An aspartate on a strand of the target, a peptidase M10 metallopeptidase domain-containing protein from Bacillales, meets both an arginine and a serine of the starting nanobody.

Target: MLRKRAKFATGLFTVVASLSFLTTSAFADHLGGKWDVYNVIYEDINLTSKYSRVLWSAADEWNAISEINLSPADDETGYIAVKHQPKTEDYNLGRTGLYGLGMPYDEMGRLNRGPYASADLIIVRYTCDPLDTTDTIKTITHEFGHTLGLAHTSDTSIDSIMDKSDVFKVRIEGPTRYDRNELRALYD

Starting nanobody: DVQLVESGGGLVQAGGSLRLSCAASGFTYVPLLMYWGRQAPGKGREWVSGIRYFSGRTAYASSVKGRFTISRDNAKNTLYLQMNNLKPEDTALYYCARLVLDRSYQLEEYWGQGTQVTVSS

This is the structural model for those sequences.
Amino acid sequence: MLRKRAKFATGLFTVVASLSFLTTSAFADHLGGKWDVYNVIYEDINLTSKYSRVLWSAADEWNAISEINLSPADDETGYIAVKHQPKTEDYNLGRTGLYGLGMPYDEMGRLNRGPYASADLIIVRYTCDPLDTTDTIKTITHEFGHTLGLAHTSDTSIDSIMDKSDVFKVRIEGPTRYDRNELRALYD
Amino acid sequence: DVQLVESGGGLVQAGGSLRLSCAASGFTYVPLLMYWGRQAPGKGREWVSGIRYFSGRTAYASSVKGRFTISRDNAKNTLYLQMNNLKPEDTALYYCARLVLDRSYQLEEYWGQGTQVTVSS
Repeated sequence: MLRKRAKFATGLFTVVASLSFLTTSAFADHLGGKWDVYNVIYEDINLTSKYSRVLWSAADEWNAISEINLSPADDETGYIAVKHQPKTEDYNLGRTGLYGLGMPYDEMGRLNRGPYASADLIIVRYTCDPLDTTDTIKTITHEFGHTLGLAHTSDTSIDSIMDKSDVFKVRIEGPTRYDRNELRALYD
Repeated sequence: DVQLVESGGGLVQAGGSLRLSCAASGFTYVPLLMYWGRQAPGKGREWVSGIRYFSGRTAYASSVKGRFTISRDNAKNTLYLQMNNLKPEDTALYYCARLVLDRSYQLEEYWGQGTQVTVSS
């Protein structure tokens, strides 16, 4: 039995638009916006070796698709900041089952609005530390998909690395034909 | 119950400075994005500046870049806006906002009531 108080203070108003985790578009699974550059530079910000070693592999899964290129920063600030959420944070996303976040922003810092100027890719160590190498790569590849503008796949019968409910399926080894088509539709 | 309470507004002459504060309380999850917006009389809302919780990266509207500085104190759960070299066109109701991820993975946006900034020529 679970009872929670979900109350907000008087004088505060919210309009919820879940763009990075939830989408209702059945024919285009896009967050909103896109990069207006071909080379999207990502920056490894103090990742532990488990994640640092596989970061390139996860990013490169998207580079097989010729419309955009993810590359590591070289002595410069990258557009995509790749960081941990440590296990010790009080509001740990891993306690709710999240493995990561991919959050693109425009020049004014608005989430899921284009043209993208930067993004955050957060690896949740609480949930990701126990993963084997294969599932670690899949998780980071999934979050890079979000930083490129892809939402979760709305049709759960379609094999997709952007599948919310079961990205760890053995037959999903990386971006599928569906994922490639969605990316091409966004960047054509 | 969540609250965002702005303070530090007032009347200032052109060229002057103000520092706005936004105290947050009652949030159960950390924000993804904390930001300032403004609304001048008879105009729509204008995005001013934001800071991302995880990365700490900042962004500014072109109209305020170089004059305004956003900052935060996570221990005090407070967001700041330092406004320098103020111009009459900066006159507006300034409000802070948060974009938060709730337990159901829904994005929720919260706004304060605002603090008035008036820049006289």

Every structure and binding outcome here is computed, not measured. Numbering runs sequentially along each chain. Each round mutates the parent, the best binder so far.

## Round 1: Tyr29

What would you anticipate from Y29R in CDR1? A predicted decline. Tyr29 only grazes target Tyr91, yet with arginine the binder has no reliable pose. So faint a contact does not explain the loss.

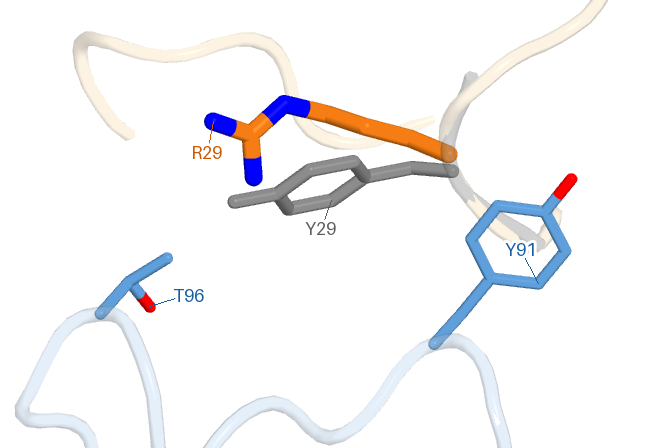
Y29R overlaid on the parent's pose near target Tyr91 and Thr96, with the old side chain gray, the new orange and target residues blue. The close-ups each come from a single predicted structure, whose polar contacts are dashed; the text goes by what most predictions agree on, which may be fewer bonds.

## Round 2: Ala59

What does A59V in CDR2 do to affinity? It leaves predicted affinity about unchanged, so alanine stays. Both side chains rest against target Met108, and the extra methyl groups find no new partner.

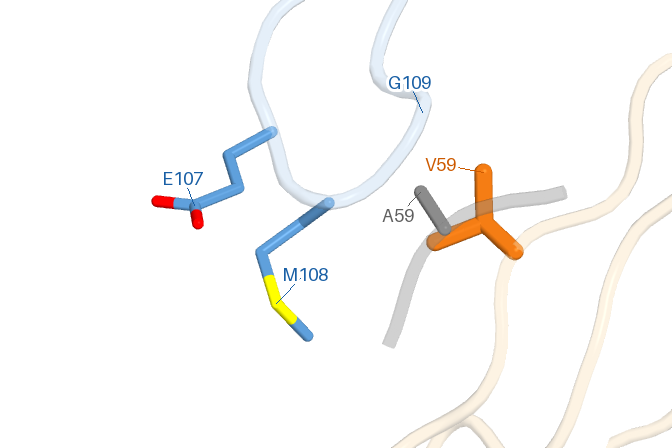
A59V beside target Glu107, Met108 and Gly109.

## Round 3: Leu107 and Glu108

Does L107Y+E108S in CDR3 strengthen or weaken binding? It is predicted to strengthen it, and becomes the parent. Tyrosine keeps leucine's contact with target Leu111 and also reaches target Leu2. Serine hydrogen-bonds to target Arg5, where glutamate had no lasting partner. The pose shifts, and this comparison cannot credit either mutation alone.

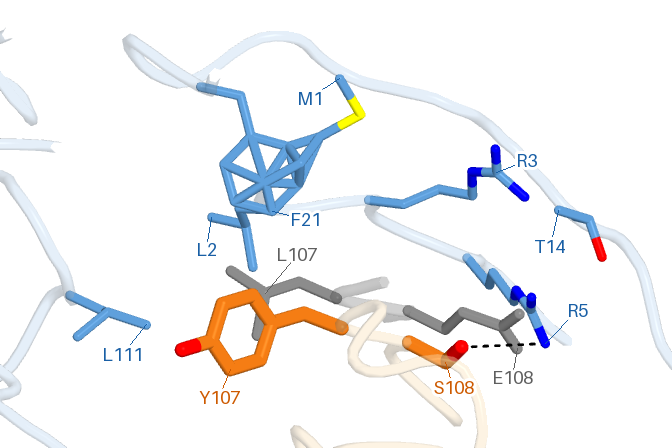
L107Y+E108S with target Leu2, Arg5 and Leu111.

## Round 4: Tyr107

Is Y107E a help, a hindrance or neither? A large predicted hindrance. Tyrosine lies against target Leu2 and Leu111, whereas glutamate yields no dependable pose. A charge probably suits these nonpolar neighbors poorly.

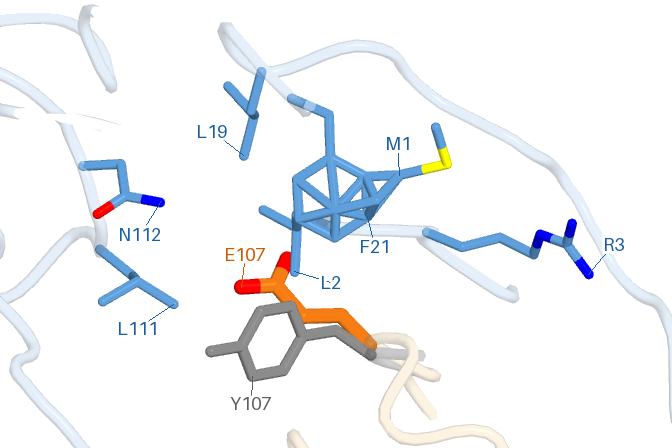
Y107E overlaid on the parent's pose near target Leu2 and Leu111.

## Round 5: Ser108

What is the expected outcome of S108E? Improved predicted binding, and the mutation is kept. Serine's hydrogen bond to target Arg5 gives way to a glancing contact, which hardly explains the gain. As the pose shifts, however, binder Leu33 meets target Tyr105, and binder Trp47 touches target Arg110 and hydrogen-bonds to the target's Met108 backbone. Binder Arg52 loses its salt bridge to target Asp120.

The parent now differs from the start only by L107Y, isolating that mutation as favorable.

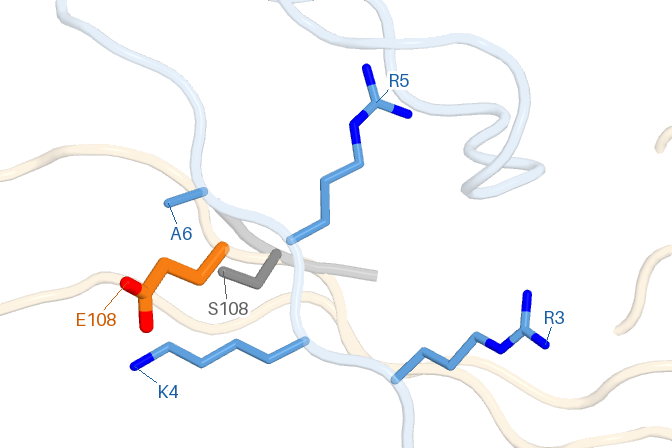
S108E beside target Arg3, Lys4, Arg5 and Ala6.

## Round 6: Arg52

What would you anticipate from R52Q in CDR2? A steep predicted decline. Arginine contacts target Tyr105 and Asp120 and hydrogen-bonds to target Ser118; glutamine retains only the tyrosine contact. The binder shifts, gaining some packing elsewhere, but its Arg57 loses a salt bridge to target Glu43. Arginine's length and charge likely suit this acidic spot.

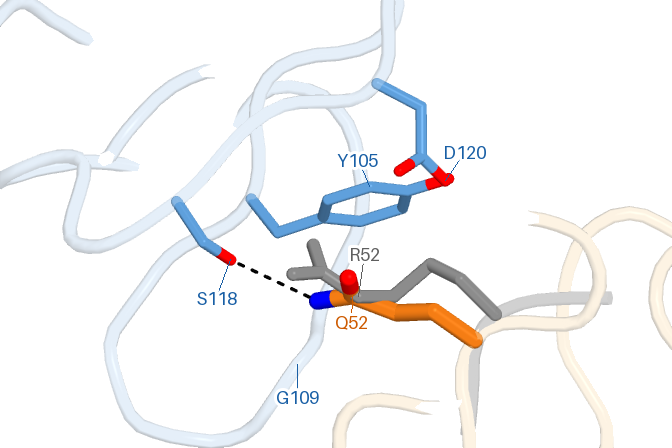
R52Q with target Tyr105, Ser118 and Asp120.

## Round 7: Arg52 again

What does R52L do to affinity? It sharply lowers predicted affinity, leaving no trustworthy pose. Leucine's side chain cannot hydrogen-bond to target Ser118 or complement target Asp120, which supports the same inference.

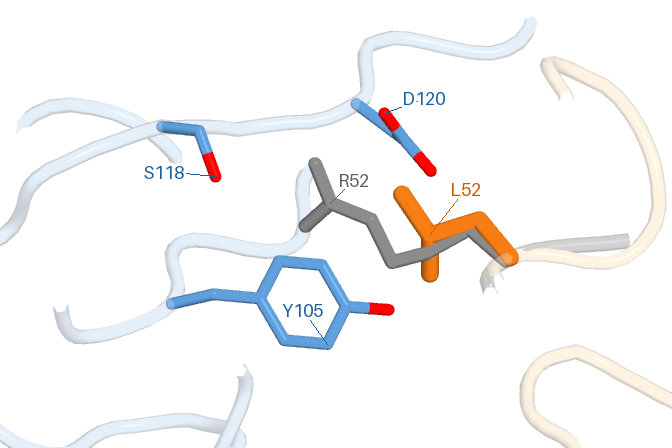
R52L overlaid on the parent's pose near target Tyr105, Ser118 and Asp120.

## Round 8: binder Tyr105

Does Y105N in CDR3 strengthen or weaken binding? It is predicted to strengthen it, and carries forward. Asparagine preserves tyrosine's hydrogen bond to the backbone of target Thr96 and its contact with target Leu98. The compact amide also bonds to the threonine's side chain, a plausible source of the gain.

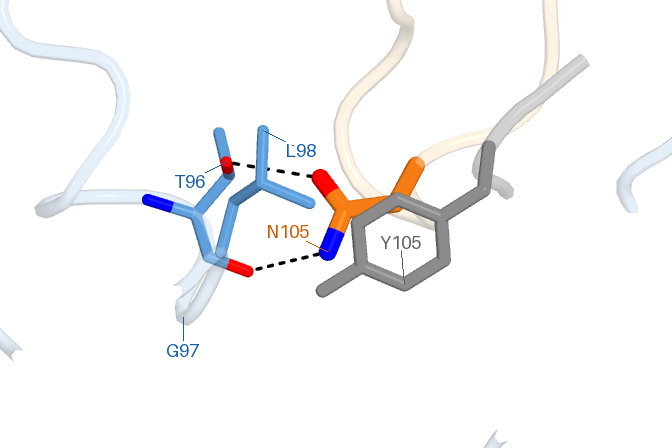
Y105N with target Thr96, Gly97 and Leu98.

## Round 9: Pro31 and Glu109

Is P31V+E109L a help, a hindrance or neither? A major hindrance, by prediction. Position 31 in CDR1 has no stable target contact before or after. In CDR3, Glu109 hydrogen-bonds to target Ser20, while leucine merely brushes target Val15. The pose moves, and binder Trp47 loses its bond to the target's Met108 backbone. The lost bonds may matter, but so may proline's effect on loop shape; neither mutation is tested alone.

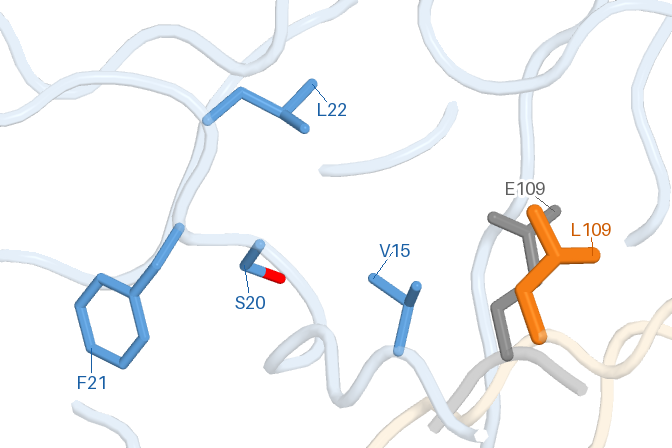
E109L with target Val15, Ser20, Phe21 and Leu22.

## Round 10: Tyr53

What is the expected outcome of Y53G in CDR2? Greatly diminished predicted binding. Tyr53 leans on target Tyr91, whereas glycine holds no contact. The binder moves, and its Arg57 leaves target Ala81. Losing the ring and loosening the loop could both contribute.

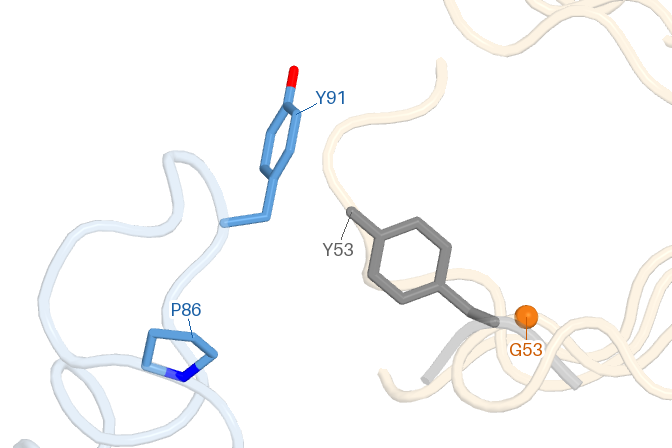
Y53G near target Pro86 and Tyr91.

## Round 11: Tyr107 again

What would you anticipate from Y107G? A large predicted decline. Glycine gives up the packing against target Leu111 and only skims target Phe8 and Thr10 in an altered pose. Binder Arg52 regains its salt bridge, but that does not compensate. Together with leucine and glutamate, this suggests a preference for a large, uncharged side chain here.

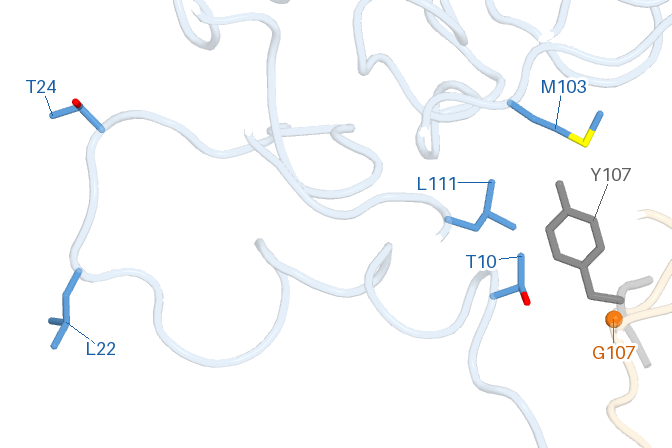
Y107G with target Thr10, Leu22 and Leu111.

## Round 12: Ser55

What does S55T in CDR2 do to affinity? It raises predicted affinity, giving a new parent. Threonine keeps serine's hydrogen bond to target Asp120 and adds packing against target Ala81, Lys83 and Asp120. Its methyl group probably fills space over these strands. Elsewhere, binder Glu109 gains contact with target Leu22.

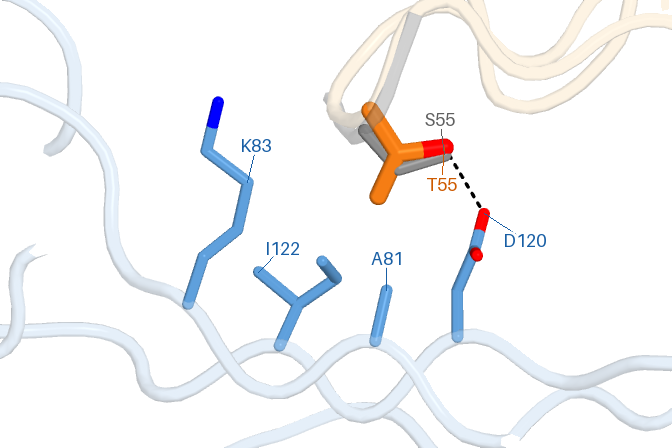
S55T with target Ala81, Lys83 and Asp120.

## Round 13: Glu108

Does E108Q strengthen or weaken binding? Neither; predicted binding stays about the same, and glutamate remains. In this parent, Glu108 forms salt bridges with target Arg5 and Lys7, while glutamine makes no persistent contact. Binder Arg45 and Tyr95 also lose hydrogen bonds to the target backbone. The contacts do not explain the tie, a caution against assuming every salt bridge adds strength.

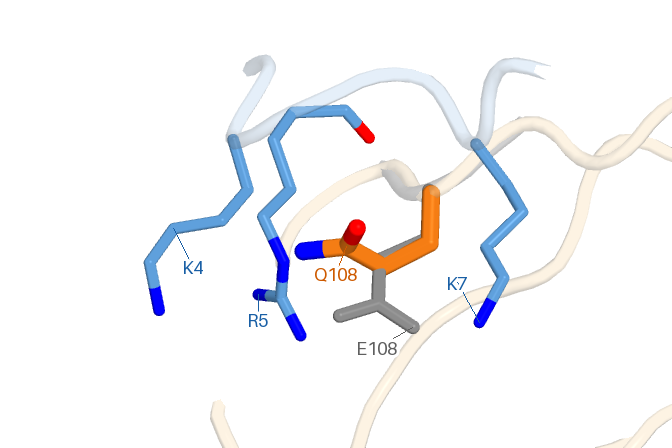
E108Q beside target Lys4, Arg5 and Lys7.

## Round 14: Thr55

Is T55V a help, a hindrance or neither? Neither, as modelled, so threonine stays. Valine loses the hydrogen bond and the contact with target Lys83, but still sits against target Ala81 and Asp120. Threonine's advantage over serine therefore seems to lie in the branched shape it shares with valine.

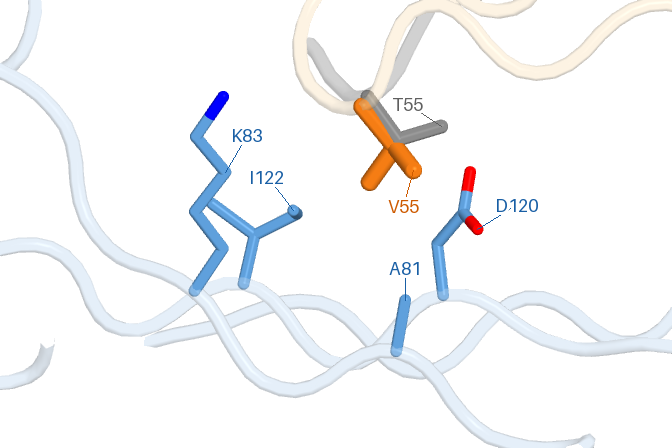
T55V with target Ala81, Lys83 and Asp120.

## Round 15: Tyr35

What is the expected outcome of Y35L in CDR1? Much weaker predicted binding. Both residues touch target Phe21, but the pose changes: binder Leu33 leaves target Tyr105, and binder Arg45 and Tyr95 lose hydrogen bonds to the backbone of target Ser20 and Leu19, respectively. The aromatic ring may help position this target loop.

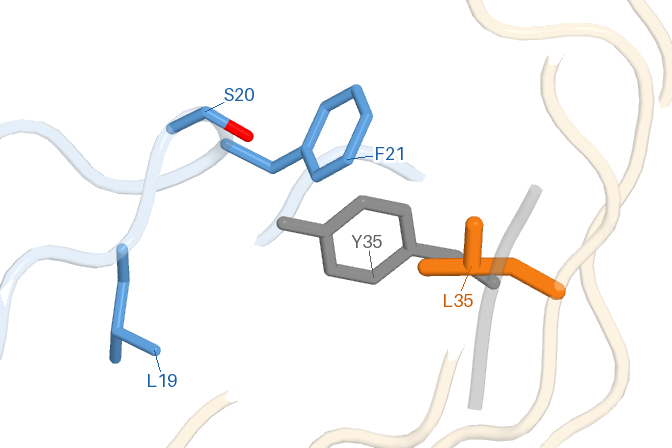
Y35L with target Leu19, Ser20 and Phe21.

## What the predictions favor

The best design carries S55T+Y105N+L107Y and is predicted to bind far better than the start, with a confidently modelled interface.

Final nanobody: DVQLVESGGGLVQAGGSLRLSCAASGFTYVPLLMYWGRQAPGKGREWVSGIRYFTGRTAYASSVKGRFTISRDNAKNTLYLQMNNLKPEDTALYYCARLVLDRSNQYEEYWGQGTQVTVSS

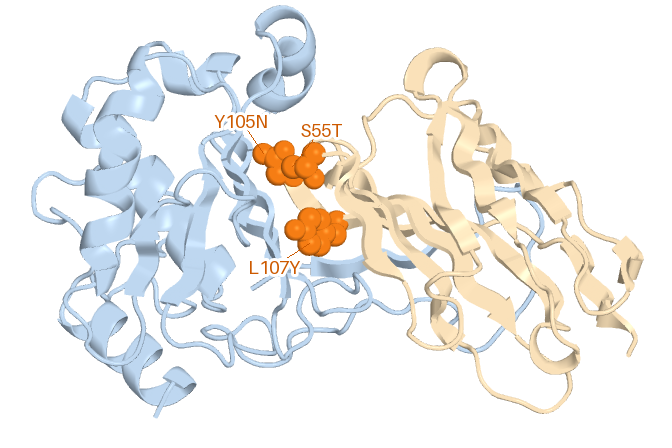
The final complex, with the target pale blue, the binder pale orange and the side chains of S55T+Y105N+L107Y as orange spheres.

In CDR2, the predictions favor arginine at 52 facing target Ser118 and Asp120, tyrosine at 53 against target Tyr91, and a small branched residue at 55. In CDR3, they favor asparagine at 105 bonding to target Thr96 and tyrosine at 107 against target Leu111. In CDR1, they favor tyrosine at 35 beside target Phe21. Binder Trp47, Phe54, Arg57 and Trp111 also make broad contact, though no round tests them.

Binder position 59 accepts alanine or valine, and 108 accepts glutamate or glutamine. The predictions disfavor arginine at 29, serine at 108, the P31V+E109L pair, shorter neutral replacements for Arg52, and removing the rings at 35, 53 or 107.